The target is a GST N-terminal domain-containing protein from Pseudomonadota.

Target sequence: MILYSAPPSYYSMIGRLALNAAQISFENHHMDIHVRKEQLAPWYIALNPHMTVPTLVDGKTILIDSQDILRLAATQAGNQWLDIDLNLSPQIEAVVKAHYAIPIERLTFCKAMLHLPILKFIFPRALGGIIKGLQAQLATAKDPAAVQAKITLNQSRIAYFTQGASLKEKMTLERNRVSAYLDQLPTLGNFLFGDKPSSADIVTAVLFGRLKMIGEYALVTNHARGLVLDQWFSRMQQQTAFQKSDIWLRFQWWRILLRG

Starting nanobody, numbered sequentially along its chain: QWQLVESGGGLVQAGGSLRLSCTASGFTVSDYYMGWYRQTAGNEREWVAWIFDDGTTYYADSVKGRFTISRDNAKNTVYLQMNSLKPEDTAVYYCAALRVDIDGGGFNLYWGQGTPVTVSS

Modelled complex:
Amino acid sequence: MILYSAPPSYYSMIGRLALNAAQISFENHHMDIHVRKEQLAPWYIALNPHMTVPTLVDGKTILIDSQDILRLAATQAGNQWLDIDLNLSPQIEAVVKAHYAIPIERLTFCKAMLHLPILKFIFPRALGGIIKGLQAQLATAKDPAAVQAKITLNQSRIAYFTQGASLKEKMTLERNRVSAYLDQLPTLGNFLFGDKPSSADIVTAVLFGRLKMIGEYALVTNHARGLVLDQWFSRMQQQTAFQKSDIWLRFQWWRILLRG
Amino acid sequence: QWQLVESGGGLVQAGGSLRLSCTASGFTVSDYYMGWYRQTAGNEREWVAWIFDDGTTYYADSVKGRFTISRDNAKNTVYLQMNSLKPEDTAVYYCAALRVDIDGGGFNLYWGQGTPVTVSS
Repeated sequence: MILYSAPPSYYSMIGRLALNAAQISFENHHMDIHVRKEQLAPWYIALNPHMTVPTLVDGKTILIDSQDILRLAATQAGNQWLDIDLNLSPQIEAVVKAHYAIPIERLTFCKAMLHLPILKFIFPRALGGIIKGLQAQLATAKDPAAVQAKITLNQSRIAYFTQGASLKEKMTLERNRVSAYLDQLPTLGNFLFGDKPSSADIVTAVLFGRLKMIGEYALVTNHARGLVLDQWFSRMQQQTAFQKSDIWLRFQWWRILLRG
Repeated sequence: QWQLVESGGGLVQAGGSLRLSCTASGFTVSDYYMGWYRQTAGNEREWVAWIFDDGTTYYADSVKGRFTISRDNAKNTVYLQMNSLKPEDTAVYYCAALRVDIDGGGFNLYWGQGTPVTVSS
């Protein structure tokens, strides 16, 4: 079983944490998505035509969506996770669905542009380069609809960052999305849904790590239940699976610039 | 190890010229967005010029036409040629290397130690 993952990638962190928390043995294949852009290489496109990380390969089984990797982990964990509890499963699935509805890149990029305004010129150019690469692949793609969907997604990202509301207004909108997610989280035990972890604990721990990384953890600590949520995140950080999963709590620029 | 080392700063009369150099070690400048920033006393750092991985250049309005950014890939070095210098150009000049993480949602911005430039009237 091989997980193709990039260290700073949000969804790669979900993949790593899910597999480790389910005690699944895997090879962590480090993808260089910044310098070498290995996700654009022909061998990787053959595995993942969406050109995304993470990708899980187990024999002939290929999972290209971190949510499917999360479901595999929950199945393997069985009764060690609350996901199989018929009374809780719908609520756990609702939290996970709400998590994946958060466009976390929007908050992250808006925060970056607030502190380094030149990024308003650089981000659209970088997205344009990705779009150009995808357009070049379109004529020979096995799944041209999937490639077109990725083109459309990146075009919408450019529009989001170059048009419409002010950066400050966009920051407020994206902070409100995170706060609405926090409002629905249960605090029923040592883990969100009780005395055992669930898929909701996995994705929420990665979200809280991202909020720390980008300097937005005040959304947690200032929340009405911030004390309980912060204590929960402290317990998650003490889990061996969390410590093994390379969850970034601060930006680690040396690991992006230094190829290891 | 990686680092950025600036040189070429100093004292110059208004109307004069200086050439700043930034030599990178531990990484290749052509793989990055390379730039120059400056910081005057009591102010935040402001960008001056950028050279992108494909060689495209951008300049702040305050220096356009007077400053030129260039790159020598063989020497792994970025230059800032500063002509027609004004007292307002007095600052500490910093070399920067920038990577953008679109899917990771962040950026890396590296700074050198800076090289002071003083333009006397």

All structures and outcomes here come from computed predictions of the complex, not from measurements.

## Design 1: F52Y

How does F52Y, which adds a hydroxyl to a ring in the binder's CDR2, compare with the starting baseline?

Result: It ranks lower, and Phe52 stays. Neither version is placed reliably on the target, so contacts cannot explain the difference.

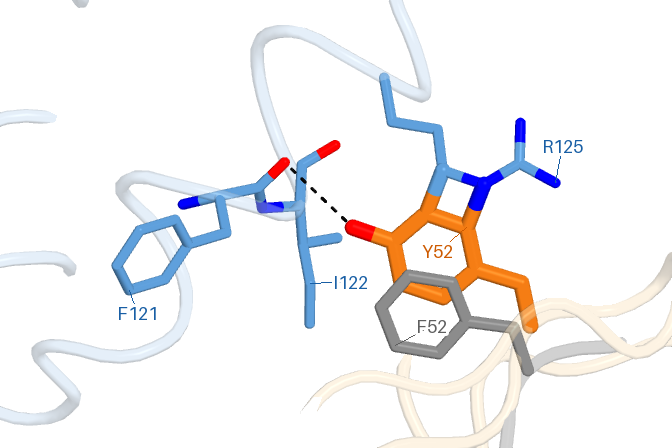
F52Y with target Phe121, Ile122 and Arg125, showing the old side chain in gray, the new one in orange and target residues in blue. Here and below, any dashes link polar atoms that lie close in one sampled model; some don't hold up in repeat predictions, and the text doesn't count them.

## Design 2: D101N

What happens when D101N removes a negative charge from CDR3?

Result: Predicted affinity falls, so the binder keeps Asp101. Asparagine is similar in size, which hints that the charge matters, but there is no dependable pose to confirm this.

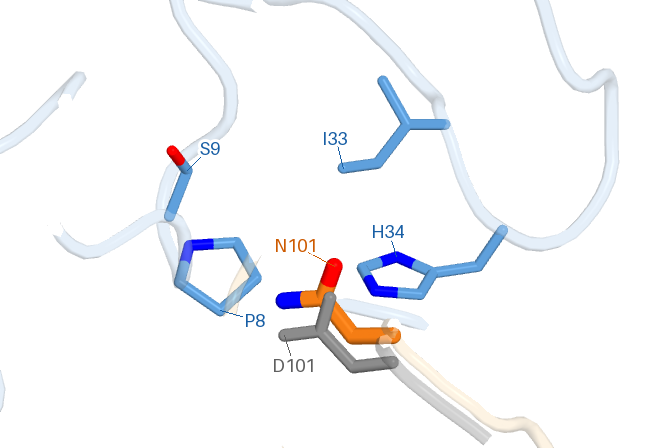
D101N with target Pro8, Ser9, Ile33 and His34.

## Design 3: F107D

How does F107D, exchanging an aromatic ring in CDR3 for a short acid, fare?

Result: The calculation disfavors it, and Phe107 remains. Losing hydrophobic surface may be the cost, though both poses are too uncertain to tell.

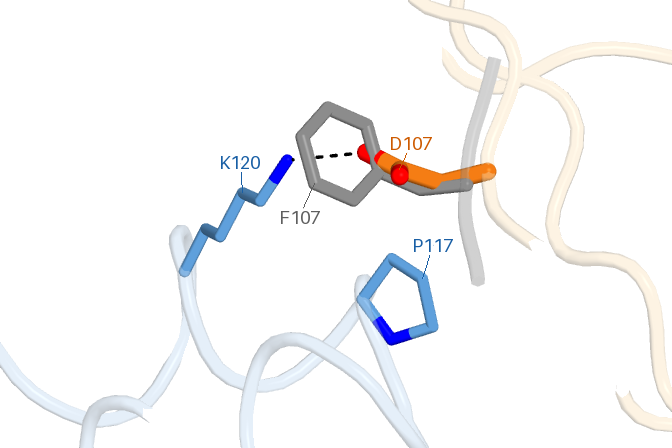
F107D with target Pro117 and Lys120, the old binder overlaid on the new pose.

## Design 4: G105T and Y110V

In CDR3, G105T adds a branched side chain and Y110V removes a ring. What is their joint effect?

Result: The pair is predicted to weaken binding and is dropped. The binder's placement is still unresolved, and neither substitution can be blamed individually.

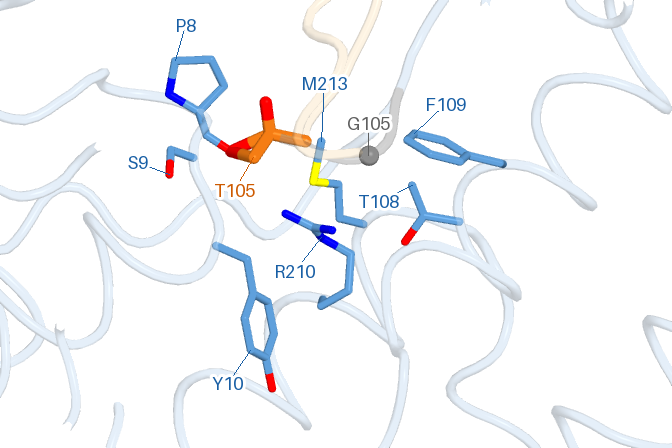
G105T with target residues including Thr108, Phe109 and Arg210.

## Design 5: R99L

Where does the design rank when R99L replaces a positive side chain in CDR3 with a hydrophobic one?

Result: It ranks far higher and becomes the baseline. The complex is now modelled with confidence, with binder Leu99 resting against target Trp253 and Leu257. These nonpolar partners probably suit leucine better than a long, charged arginine, although Arg99 has no reliable contacts to compare.

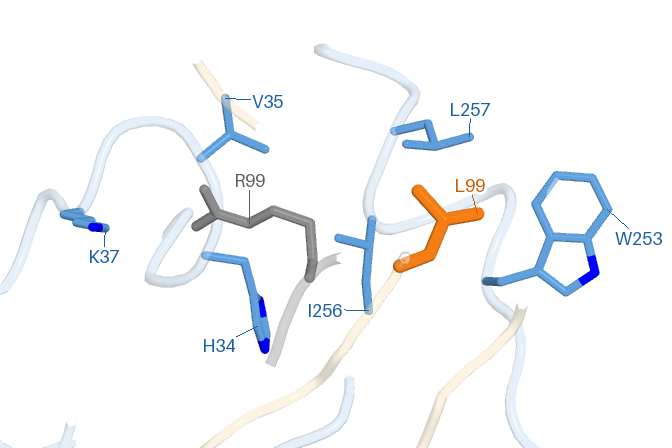
R99L with target residues including Trp253, Ile256 and Leu257.

## Design 6: G104R

What follows when G104R puts a long, positive side chain into CDR3?

Result: Predicted affinity drops, and the baseline stands. The backbone of binder Gly104 hydrogen-bonds to target Arg210. Arg104 gives up that bond and lies against target Pro8, Arg210 and Phe251, while binder Asp101 loses touch with Phe251. Bringing two positive charges together may outweigh the packing gained here and elsewhere in the loop.

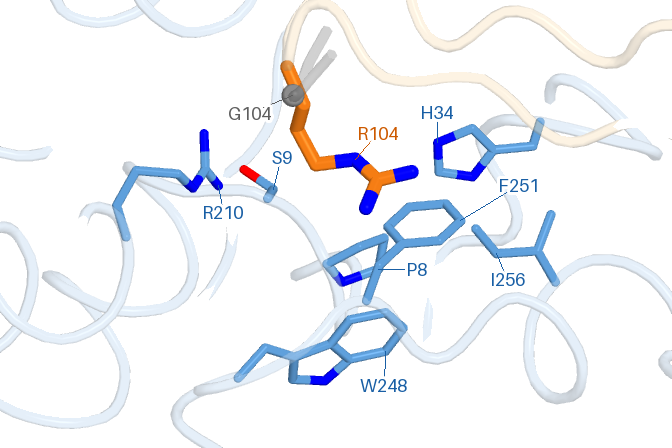
G104R with target residues including Pro8, Arg210 and Phe251.

## Design 7: G105S and G106L

How does the binder fare when G105S and G106L replace neighboring CDR3 glycines?

Result: It ranks lower, so both glycines stay. They only graze the target, whereas Ser105 makes a backbone hydrogen bond to target Arg210 and Leu106 meets target Pro8, Met213 and Phe251. Other contacts shift both ways, with binder Leu98 losing target Leu116 and binder Ile102 trading target Phe123 for Ile130. The glycines may allow a loop shape that fits better overall.

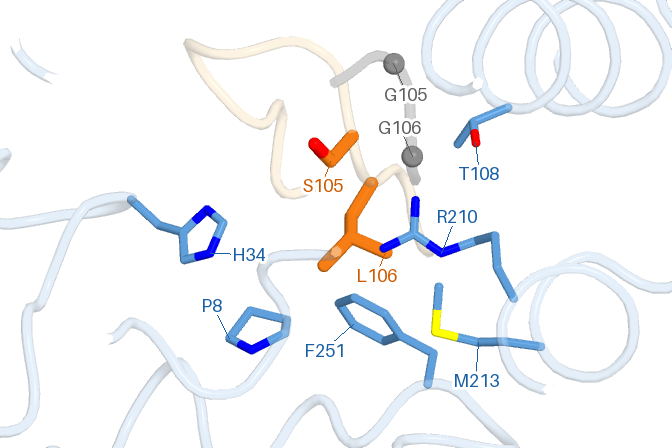
G105S and G106L with target residues including Pro8, Arg210, Met213 and Phe251, the old binder overlaid on the new pose.

## Design 8: L98F and D101M

L98F enlarges a hydrophobic residue in CDR3, and D101M makes a nearby acidic position nonpolar. How does the pair compare?

Result: It is strongly disfavored by the calculation and is not kept. In the baseline, binder Leu98 touches target Leu116, while binder Asp101 sits against target Pro8, His34 and Phe251 and hydrogen-bonds to His34. The variant has no trustworthy pose. Crowding at 98 or loss of the polar bond at 101 could be responsible.

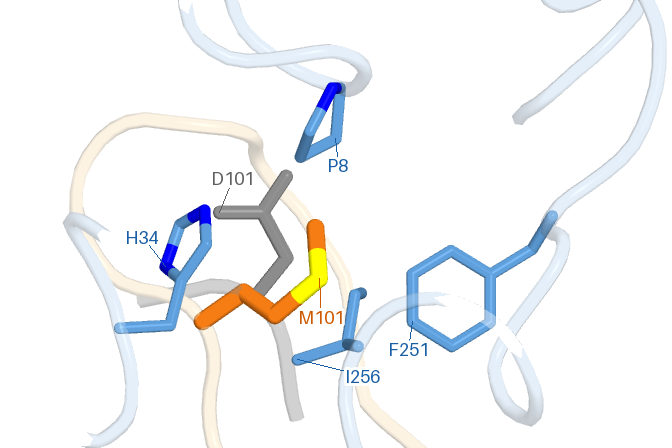
D101M with target Pro8, His34, Phe251 and Ile256.

## Design 9: D101E and G105E

What if D101E lengthens one CDR3 acid and G105E adds another?

Result: Predicted affinity falls sharply, leaving the baseline unchanged. The binder can no longer be placed with confidence. Glutamate may be too long to preserve the bond from binder Asp101 to target His34, or it may not fit where binder Gly105 brushes target Thr108, Phe109 and Ala112.

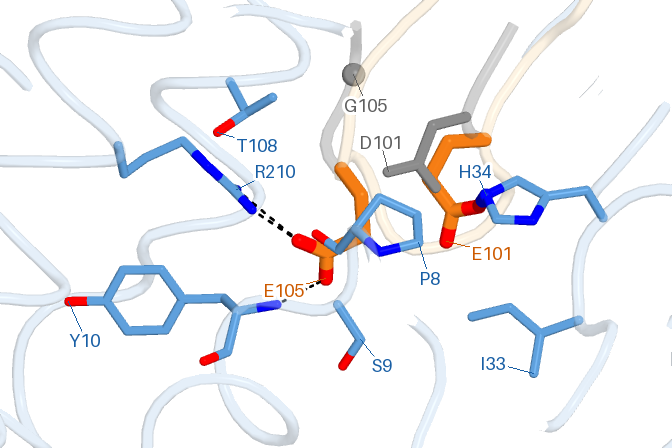
D101E and G105E with target residues including His34, Thr108 and Arg210.

## Design 10: Y32F

What is the effect of Y32F, which removes a hydroxyl from CDR1?

Result: The ranking is about the same, and the baseline retains Tyr32. Both rings contact target Leu257, while only tyrosine reaches target Val35. The hydroxyl seems to contribute little in this baseline.

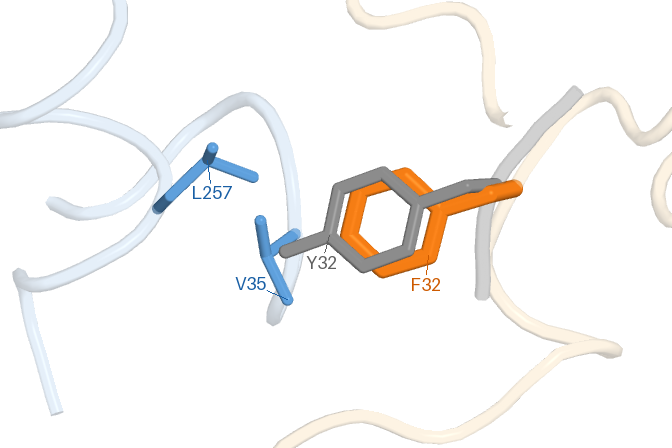
Y32F with target Val35 and Leu257.

## Design 11: G104V

How does G104V, adding a small branched side chain to CDR3, compare?

Result: It is predicted to strengthen binding greatly and joins the baseline. Binder Val104 exchanges glycine's backbone bond to target Arg210 for packing against target Pro8 and Phe251. Binder Asp31, Val100 and Asp101 gain contacts with target Arg259, Leu119 and Leu257, respectively, while binder Trp2 loses Leu257. Arginine at 104 also reaches Pro8 and Phe251, so valine's advantage plausibly lies in being compact and uncharged.

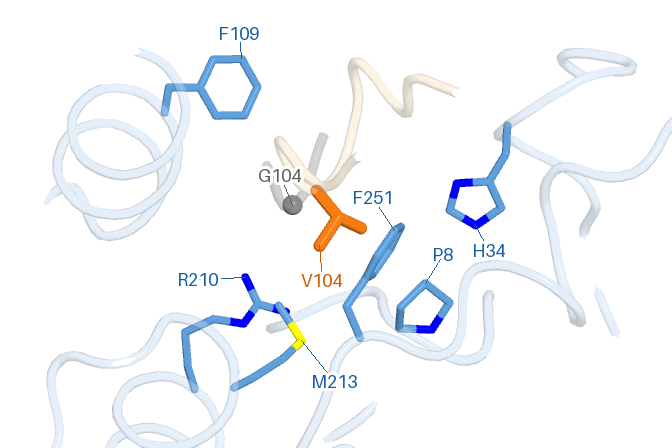
G104V with target residues including Pro8, Arg210 and Phe251.

## Design 12: G106E

What happens when G106E replaces a CDR3 glycine with an acid?

Result: The design ranks lower, and Gly106 is retained. Glutamate turns a glancing contact with target Phe251 into a fuller one, but salt bridges are lost between binder Asp31 and target Arg259 and between binder Asp53 and target Arg125. A charge may sit poorly against the ring, or a side chain here may distort the loop, which would also fit Design 7.

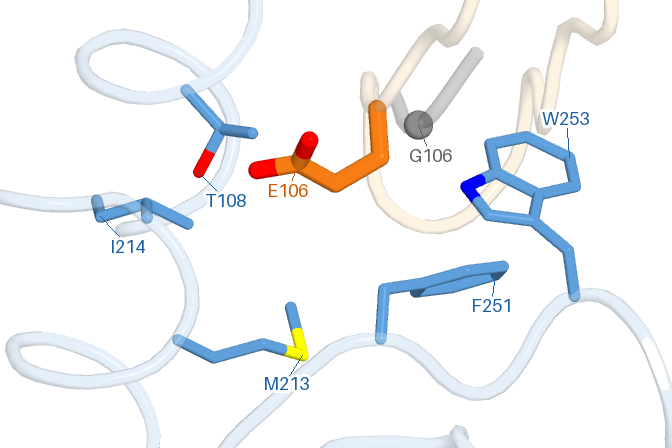
G106E with target residues including Met213, Phe251 and Trp253.

## Design 13: D53L and N108H

D53L makes a CDR2 position hydrophobic, and N108H adds a ring to CDR3. Where does the pair rank?

Result: It is favored by the calculation, and both substitutions enter the baseline. Binder Leu53 makes no consistent target contact, giving up aspartate's salt bridge to target Arg125. Binder His108, like asparagine, touches and hydrogen-bonds to target Trp253. Binder Tyr58 gains a hydrogen bond to Arg125 and binder Tyr110 reaches Trp253, although binder Asp31 loses its salt bridge to target Arg259. The benefit may be indirect, and neither substitution can be credited alone.

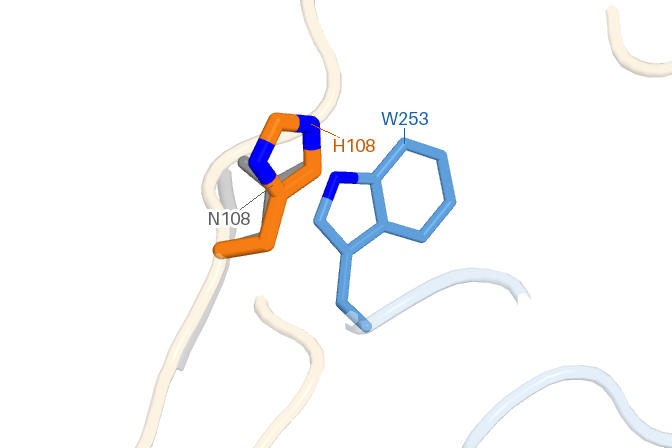
N108H with target Trp253.

## Design 14: Y32N and Y58L

What follows when Y32N in CDR1 and Y58L in CDR2 replace tyrosines with smaller residues?

Result: Predicted affinity falls, and both tyrosines stay. In this baseline, binder Tyr32 lies against target Arg259 and hydrogen-bonds to its backbone, whereas Asn32 finds no steady partner. Binder Tyr58 contacts target Ile118 and Phe121 and bonds to Arg125, but Leu58 only skims Ile118. Binder Asp54 also loses its salt bridge to Arg125. Contacts gained elsewhere apparently fail to compensate, though either substitution could carry the cost.

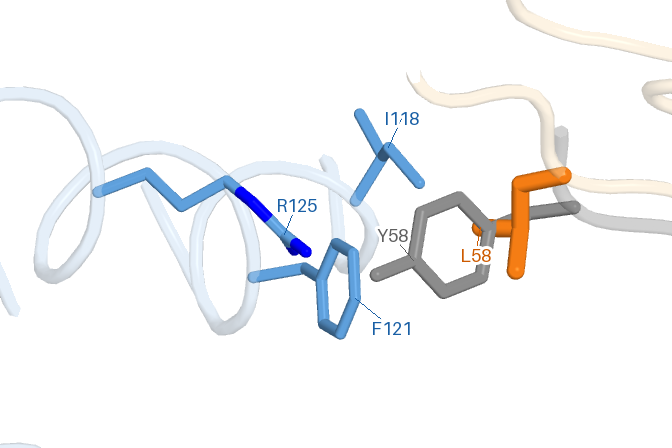
Y58L with target Ile118, Phe121 and Arg125.

## What the predictions favor

Design 13 is the best overall and ranks far above the start, carrying D53L, R99L, G104V and N108H.

Final sequence: QWQLVESGGGLVQAGGSLRLSCTASGFTVSDYYMGWYRQTAGNEREWVAWIFLDGTTYYADSVKGRFTISRDNAKNTVYLQMNSLKPEDTAVYYCAALLVDIDVGGFHLYWGQGTPVTVSS

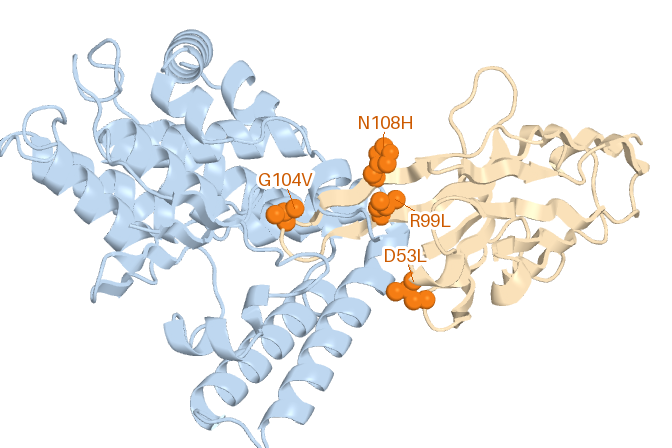
The whole final complex, with the target in pale blue, the binder in pale orange and side chains that differ from the start as orange spheres.

The predictions favor a largely hydrophobic CDR3. The clearest evidence is for leucine at binder position 99, against target Trp253 and Leu257, and valine at 104, against target Pro8 and Phe251. Binder Leu98, Val100, Ile102 and Phe107 cover the mostly helical target surface from Phe109 to Leu127. The binder's aromatic Tyr33, Trp50, Phe52 and Tyr58 extend that coverage over target Ile118, Phe121 and Ile122, while binder His108 and Tyr110 meet target Trp253.

Polar contacts accompany this packing, with binder Asp101 paired to target His34, binder Asp103 to target Lys37, and binder Asp54 and Tyr58 to target Arg125. Many of these roles rest on the modelled structure alone. At binder position 32, either tyrosine or phenylalanine serves in the baseline where they are compared.

The calculation disfavors arginine at binder positions 99 and 104 and glutamate at 106, as well as tyrosine at 52 and aspartate at 107 in the starting design. Every design that replaces Asp101, Gly105 or Gly106 ranks lower, though most carry a second substitution. On balance, the predictions favor keeping that short acid and both glycines, with compact nonpolar side chains facing the target's hydrophobic patches.